Side-chain substitutions in a minibinder for a Streptomyces L,D-transpeptidase

The target is an L,D-transpeptidase family protein from Streptomyces, possibly a single domain of it.

Target sequence: MITVKASGSSATVTAWAKTSAGWKAQFSTSTGRVGSNGVTDGATRRQSTYTTPTGTYTITEGFGVQASGTAMPYHVVTDDDWWVQDPESKYYNSMHSEQGADFPLTESGDRGSEHLINYPTQYAKALVINFNRWPATPGRGAGIFLHINGNGATAGCVSVPRATMDQIMGWITPAAHPRIAIG

Starting binder sequence: MELTEEDKEYLYSLYEDLREEGQDKNAFQTTVSFGHIISAMRGISFEEAMALVAEALAEHRAARARR

The two are predicted to dock like this:
Amino acid sequence: MITVKASGSSATVTAWAKTSAGWKAQFSTSTGRVGSNGVTDGATRRQSTYTTPTGTYTITEGFGVQASGTAMPYHVVTDDDWWVQDPESKYYNSMHSEQGADFPLTESGDRGSEHLINYPTQYAKALVINFNRWPATPGRGAGIFLHINGNGATAGCVSVPRATMDQIMGWITPAAHPRIAIG
Amino acid sequence: MELTEEDKEYLYSLYEDLREEGQDKNAFQTTVSFGHIISAMRGISFEEAMALVAEALAEHRAARARR
Repeated sequence: MITVKASGSSATVTAWAKTSAGWKAQFSTSTGRVGSNGVTDGATRRQSTYTTPTGTYTITEGFGVQASGTAMPYHVVTDDDWWVQDPESKYYNSMHSEQGADFPLTESGDRGSEHLINYPTQYAKALVINFNRWPATPGRGAGIFLHINGNGATAGCVSVPRATMDQIMGWITPAAHPRIAIG
Repeated sequence: MELTEEDKEYLYSLYEDLREEGQDKNAFQTTVSFGHIISAMRGISFEEAMALVAEALAEHRAARARR
């Protein structure tokens, strides 16, 4: 279990393990970031609001420009990889290659998607936060990740210092059915 | 290739989590998501993984209908 406790666009991010004595904090950072407009109710969040959705979400996969060493299913990003944000695409809010794309191959405009290779610092290692993903409803927003801190607040993702992200990637396992709780 | 029994059990456990939360309503989106998981785990193409996942989930749904 990962918890995100936001205050404005900053956050405390803590990893927890369940033990016979209850939940035990494993490690934490107070220098995490969330959306520049803070958190908002995940059930009513809209795309392009620069908010991070509150709620509890599963984490089932990761990706990154660098190899991570994680036990989680993990895709090493190439120039071919996009996270689809075109509301008209049947792949909305999923990863997809340029081959077979039904979405514009651009980051610009109302139908733009994320070209993952373009973010070698933030997406050196990342985990997908499964917000708005079954079903993925256009307009609620796409591409909510747990990734490495950039220069400030995010556009809606959760971010942590690289050292903390490295700890998370080495600690998280698929057998634990990990979740992230954002509040 | 074929999915191992361990792969199927993992996928079915994830699918049952979705069902418990009412998140199993779009079979295509589920297959895409689980296809990326399998592609990453086994180092196979996304298209190959999608086909294997679609077959496994269809088998699981049929087994559930018999219960």

All structures and binding effects described here are computed predictions, not laboratory observations.

Round 1 makes two substitutions in the binder, Q29H and F46Y. In helix 2, Q29 rests against target P135 and A136 and hydrogen-bonds to the A136 backbone, while F46 in helix 3 only grazes target H96. The modelled interface improves, and this variant becomes the current lead. H29 keeps the glutamine's contacts, and Y46 lies against H96. Binder H36 trades a hydrogen bond to the target's M95 backbone for one to E61, binder A40 reaches target H75, and binder S33 loses its bond to target R133. This round alone cannot say which substitution matters.

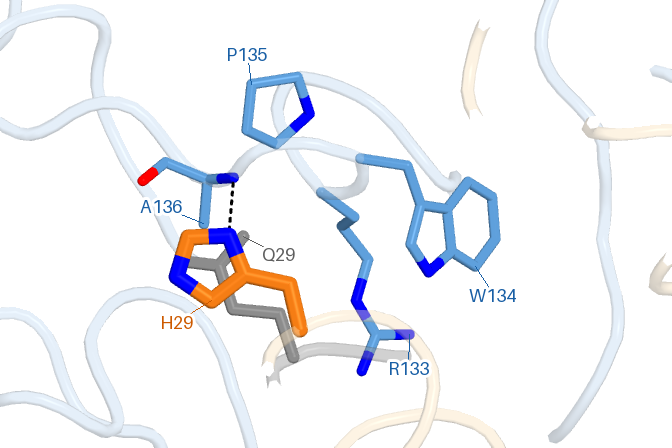
Q29H beside target R133, W134, P135 and A136, with the old side chain gray, the new one orange and target residues blue. Here and below, any dashes link polar atoms that lie close in one sampled model; some don't hold up in repeat predictions, and the text doesn't count them.

Round 2 tries H29Q, restoring glutamine against target P135 and A136 while keeping binder Y46. This is predicted to weaken binding greatly. Q29 makes the same contacts as histidine, backbone hydrogen bond included, so these do not explain the gap. The comparison does isolate histidine as valuable alongside Y46, perhaps because its rigid ring holds a polar group in place better than a flexible amide does.

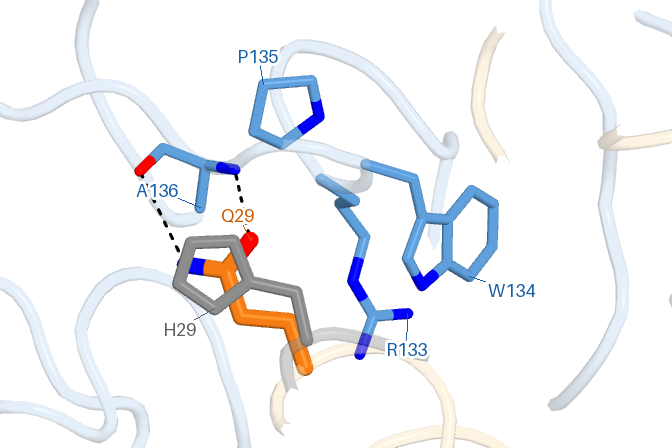
H29Q with target residues R133 to A136.

Round 3 replaces the same histidine, the partner of the target's A136 backbone, through H29W. The modelled interface deteriorates sharply. No reliable bound arrangement emerges, so there are no new contacts to read. Tryptophan also has a ring NH, but its larger frame may not fit against this target loop.

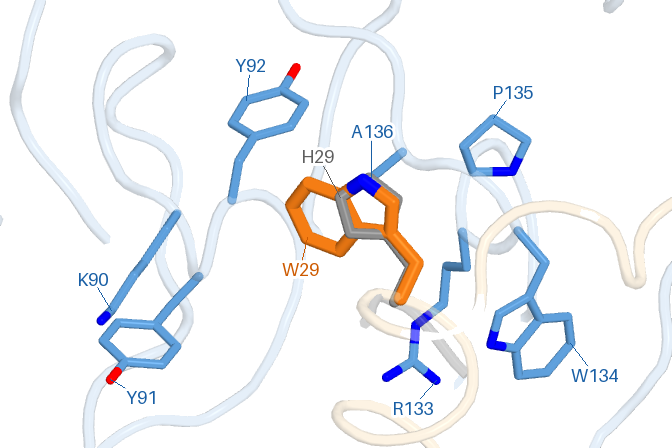
H29W among target K90 to Y92 and R133 to A136.

Round 4 combines L18I and F34I. Binder L18, in helix 1, leans on target W134, which binder F34 in helix 2 only brushes. The pair is predicted to weaken binding severely, and the binder's placement becomes uncertain. Isoleucine branches close to the backbone and could disturb packing at either position, including packing between the binder's own helices.

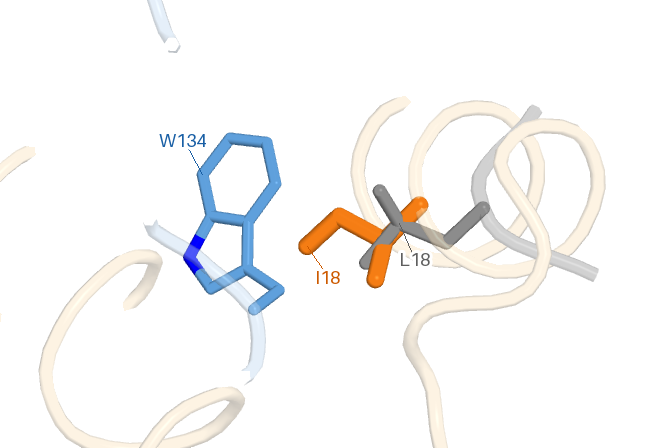
L18I next to target W134.

In round 5 the substitutions are H29F and M41E. Binder H29 contacts target P135 and A136, and M41 in helix 2 covers target P73. A large deterioration of the modelled interface follows, with no dependable docking. Phenylalanine keeps a ring but cannot make histidine's hydrogen bond, and glutamate brings charge to a nonpolar contact. Either could be responsible.

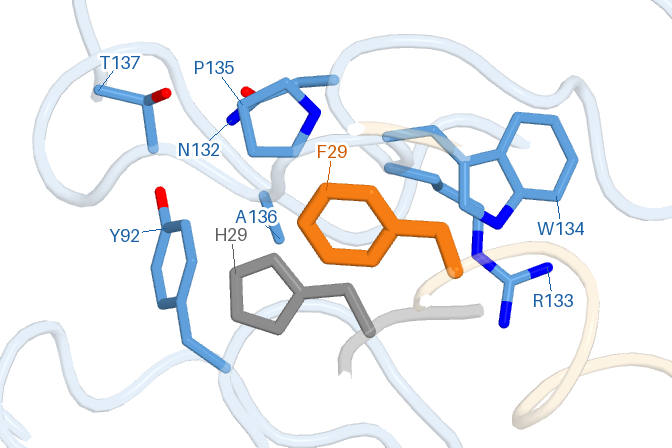
H29F overlaid on the earlier design's pose, near target Y92 and N132 to T137.

Round 6 tests Q23L in the loop after the binder's first helix, where glutamine lies against target W134. The substitution is predicted to weaken binding substantially, and the model cannot settle on a complex. Leucine might seem a natural neighbour for tryptophan, but this loop position may need glutamine's reach or a polar tip that tolerates water.

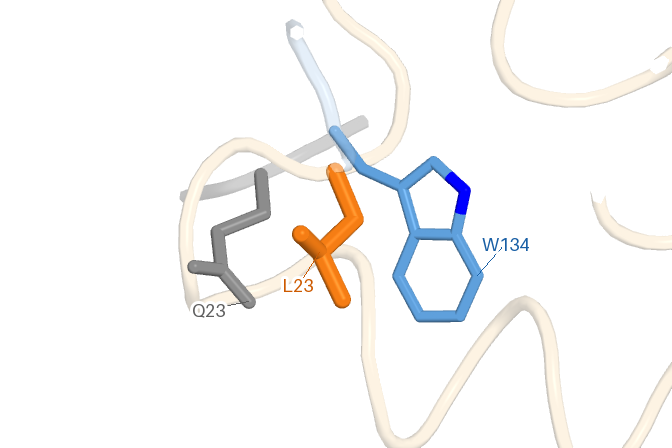
Q23L beside target W134.

Round 7 pairs D24G with S33E. The binder's loop residue D24 has no consistent target contact, whereas S33 in helix 2 both touches and hydrogen-bonds to target W134. The modelled interface deteriorates badly, leaving the bound position unresolved. Glutamate may be too long for the space serine occupies, and glycine may loosen the loop, but the two effects cannot be separated.

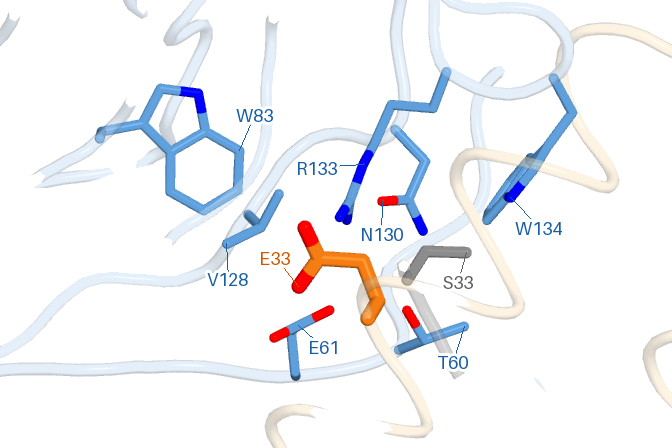
S33E superimposed on the earlier design's pose, with target residues including T60, E61, R133 and W134.

Round 8 introduces N26W and A40L. Binder N26, in the loop, skims target P135, and A40 in helix 2 nestles against target P73, Y74 and H75. Together they are predicted to weaken binding greatly, and no trustworthy complex results. Both add bulk. An alanine that already touches the target so closely may have no room to grow, though the tryptophan could also interfere.

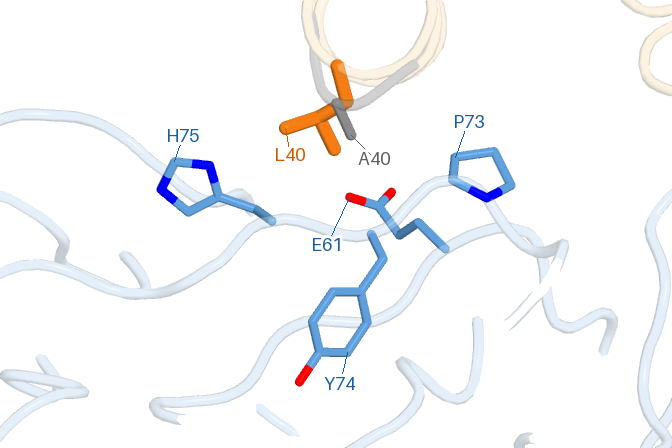
A40L facing target E61, P73, Y74 and H75.

Round 9 brings N26M and I37T. Binder N26 has only its glancing contact with target P135, while I37 in helix 2 sits against target E61 and P73. Here the modelled interface deteriorates steeply, without a well-defined binding mode. Threonine offers less nonpolar surface and favors helices less than isoleucine. Losing asparagine, which often shapes loops, is another possible cause, shared with round 8.

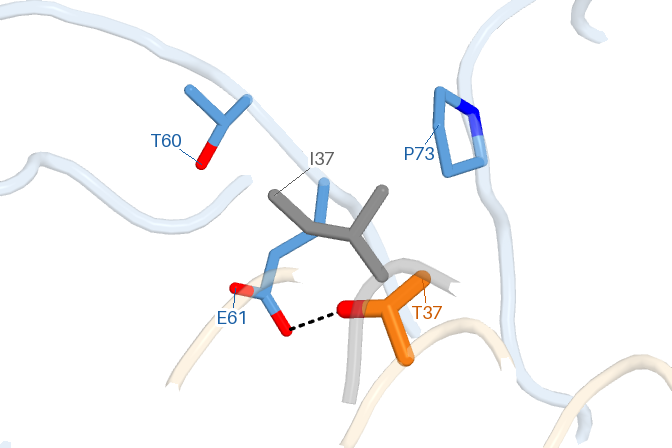
I37T near target T60, E61 and P73.

Round 10 applies L18K and H29Y, changing binder residues that contact target W134 and the P135–A136 segment, respectively. This combination is predicted to weaken binding by a wide margin. The binder's location is again uncertain. Lysine puts a charge into a hydrophobic contact, and tyrosine carries its polar group much farther out than histidine, so both are plausible causes.

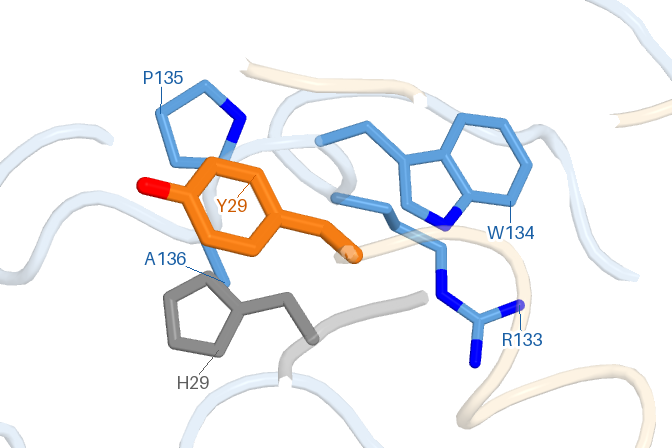
H29Y laid onto the earlier design's pose, beside target R133 to A136.

Round 11 tries H29E on its own, at the binder's contact with target P135 and A136. The modelled interface deteriorates, though less than it does with glutamine. E29 retains the packing and the hydrogen bond to the A136 backbone. A polar side chain of moderate size therefore seems able to preserve the arrangement, but the contacts do not explain the order among histidine, glutamate and glutamine.

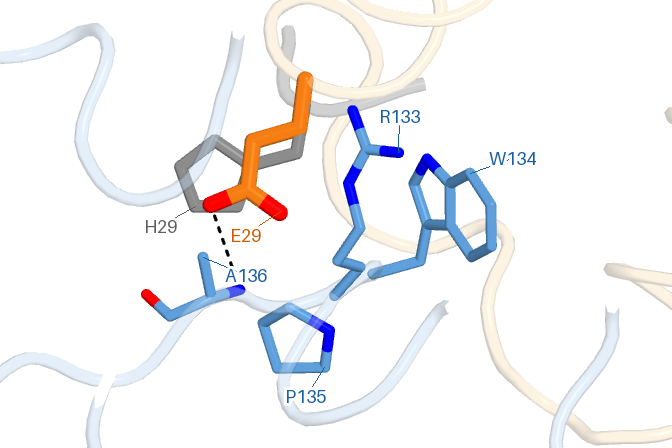
H29E alongside target R133 to A136.

Round 12 uses H29L, exchanging the ring that meets target P135 and A136 for a similarly sized aliphatic group. Leucine is predicted to weaken binding drastically, and it yields no reliable complex. Since it cannot form a side-chain hydrogen bond, this suggests that filling the space is not enough.

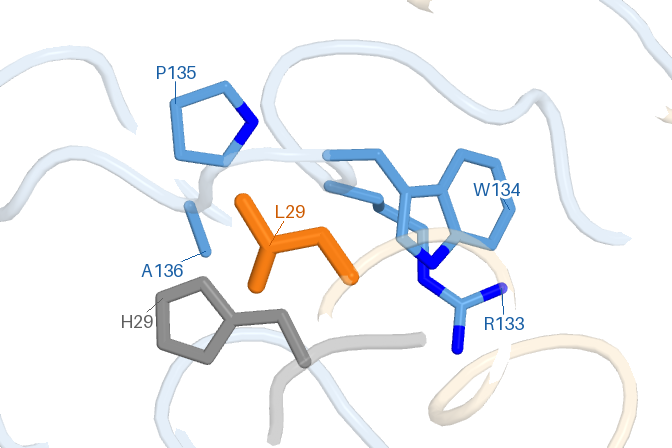
H29L and the target loop from R133 to A136.

Round 13 turns to Y10I in binder helix 1, where tyrosine rests on target P174. The modelled interface deteriorates strongly. I10 no longer reaches P174 and merely brushes target P73. Binder D17 gains packing with target H177 and R179 and a salt bridge to R179. However, the hydrogen bonds from binder S13 to target H177 and from binder H36 to target E61 disappear, as does binder A40's contact with P73. Aromatic rings stack well on proline, and losing that support probably shifts the binder.

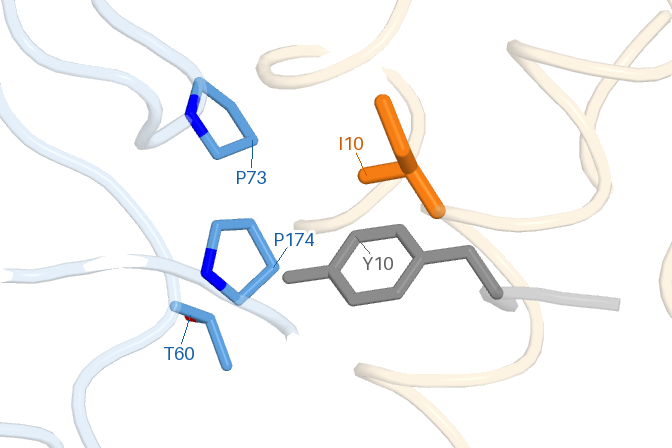
Y10I with target T60, P73 and P174.

Round 14 makes Y46L in binder helix 3, where tyrosine lies against target H96. The substitution is predicted to strengthen binding, and the variant takes over as the current lead. L46 itself scarcely touches H96. Binder H36 moves its hydrogen bond from target E61 back to the M95 backbone, while binder I37 loses contact with target E61 and binder A40 with target H75. The contacts give no clear explanation, although a smaller side chain might let helix 2 settle more comfortably.

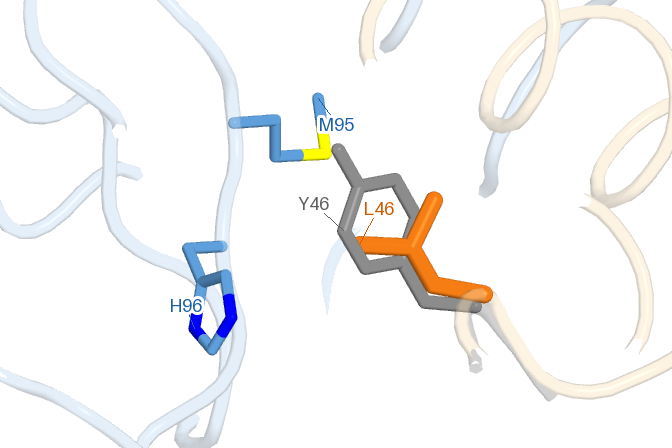
Y46L near target M95 and H96.

Round 15 couples H29I with I37Y. Binder H29 holds its usual place at target P135 and A136, and binder I37 now contacts target T60 and P73. The modelled interface deteriorates markedly, and no clear bound arrangement remains. Isoleucine lacks hydrogen-bonding ability, as leucine does in round 12, and tyrosine may overfill position 37. Neither can be singled out.

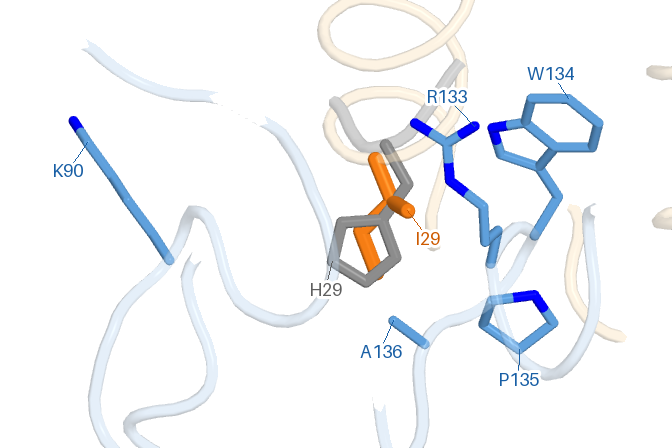
H29I beside target K90 and R133 to A136.

Round 16 tests L14I and F28R. Binder L14 in helix 1 touches target T60, and F28 in helix 2 lies along target K90 and Y91. These are predicted to weaken binding heavily, with the docking left in doubt. Arginine would place a positive charge near the target's lysine, where phenylalanine offers a neutral face. The altered branching at position 14 could also contribute.

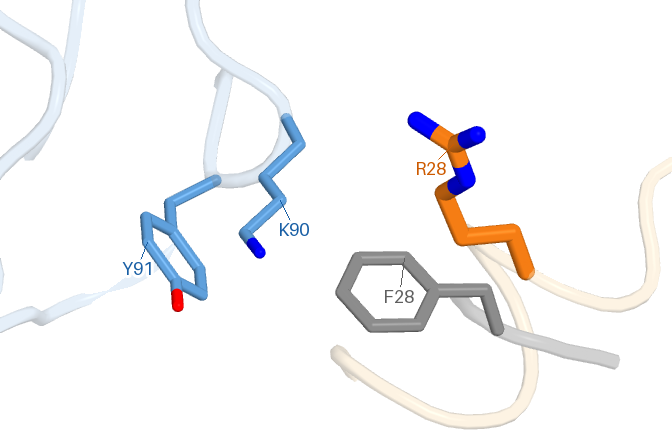
F28R facing target K90 and Y91.

Round 17 makes T30I and H36N, both in binder helix 2. T30 only grazes target W134, while H36 packs against target M95 and hydrogen-bonds to its backbone. The modelled interface improves, and both substitutions pass into the current lead. I30 now presses against W134. N36 keeps the bond to the M95 backbone and adds one from its own backbone to target H75, and binder L46 comes to rest on target H96. More nonpolar cover for the tryptophan and a more compact polar residue at position 36 may both help, but their shares are unknown.

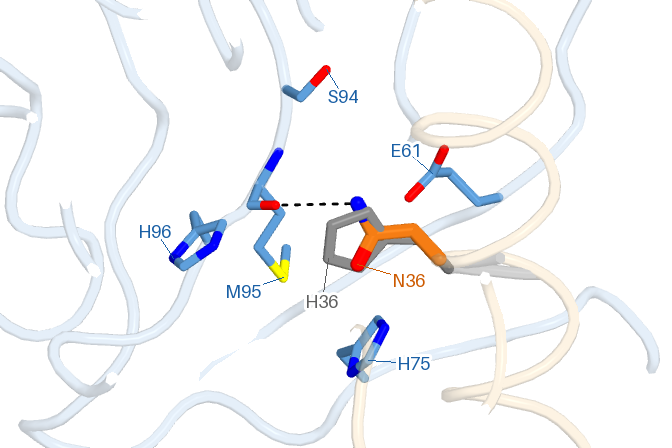
H36N among target E61, H75, S94, M95 and H96.

Round 18 combines E21F and I30V. Binder E21 in helix 1 lightly touches target R179, and binder I30 lies on target W134. The pair is predicted to weaken binding greatly. Yet F21 packs against R179, V30 still meets W134, binder H29 gains contact with W134, and binder S33 hydrogen-bonds to target R133. These contacts do not account for the loss. Removing a negative charge near arginine, or trimming the side chain over tryptophan, could outweigh the additions.

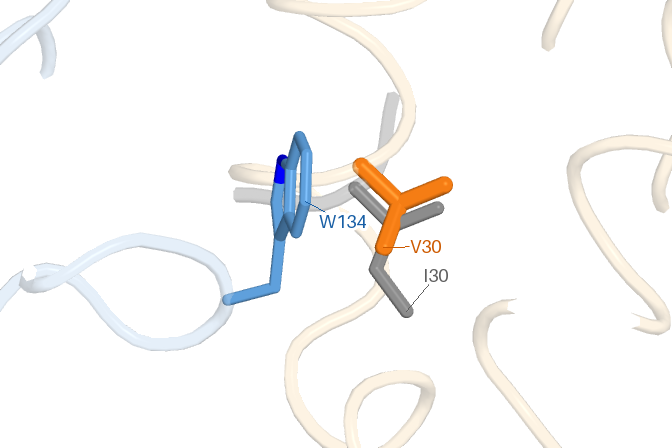
I30V against target W134.

The best design overall is the one from round 17, which differs from the start by Q29H, T30I, H36N and F46L. Its modelled interface is greatly improved over the starting one and is predicted with confidence.

Final binder sequence: MELTEEDKEYLYSLYEDLREEGQDKNAFHITVSFGNIISAMRGISLEEAMALVAEALAEHRAARARR

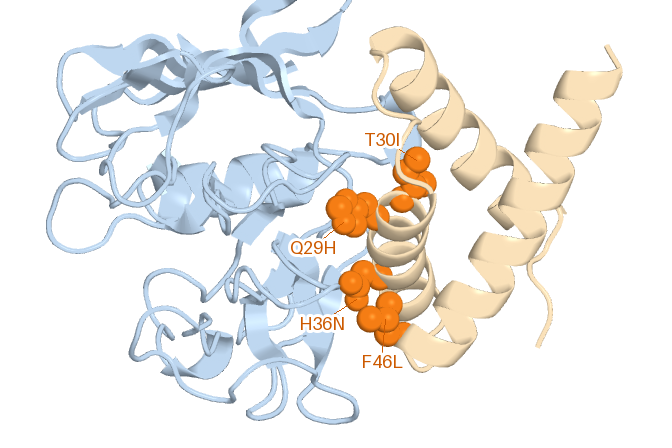
The whole final complex, with the target pale blue, the binder pale orange and side chains that differ from the start as orange spheres.

Against this target, the predictions favor a binder that surrounds target W134 with nonpolar L18 and I30, the loop glutamine Q23 and the small, hydrogen-bonding S33. At the adjoining target residues P135 and A136, they favor histidine at binder position 29, able to pack and to bond with the backbone. Glutamate and glutamine keep those contacts but fare worse.

Along the rest of binder helix 2, the preferred design places hydrophobic F28 and V32 against target K90 and Y91, compact polar N36 at target H75 and the M95 backbone, and I37, small A40 and M41 around target P73. Binder helix 1 supplies aromatic Y10 for target P174, L14 for target T60, and polar S13 and D17 for target H177, with D17 also forming a salt bridge to target R179. Near target H96, leucine is favored over tyrosine at binder position 46.

The clearest changes to avoid, according to the predictions, are tryptophan or leucine at binder position 29, leucine at 23 and isoleucine at 10. Charges at 18, 28, 33 or 41, added bulk at 37 or 40, and the loss of N26 or E21 also look risky, though that evidence comes only from paired substitutions.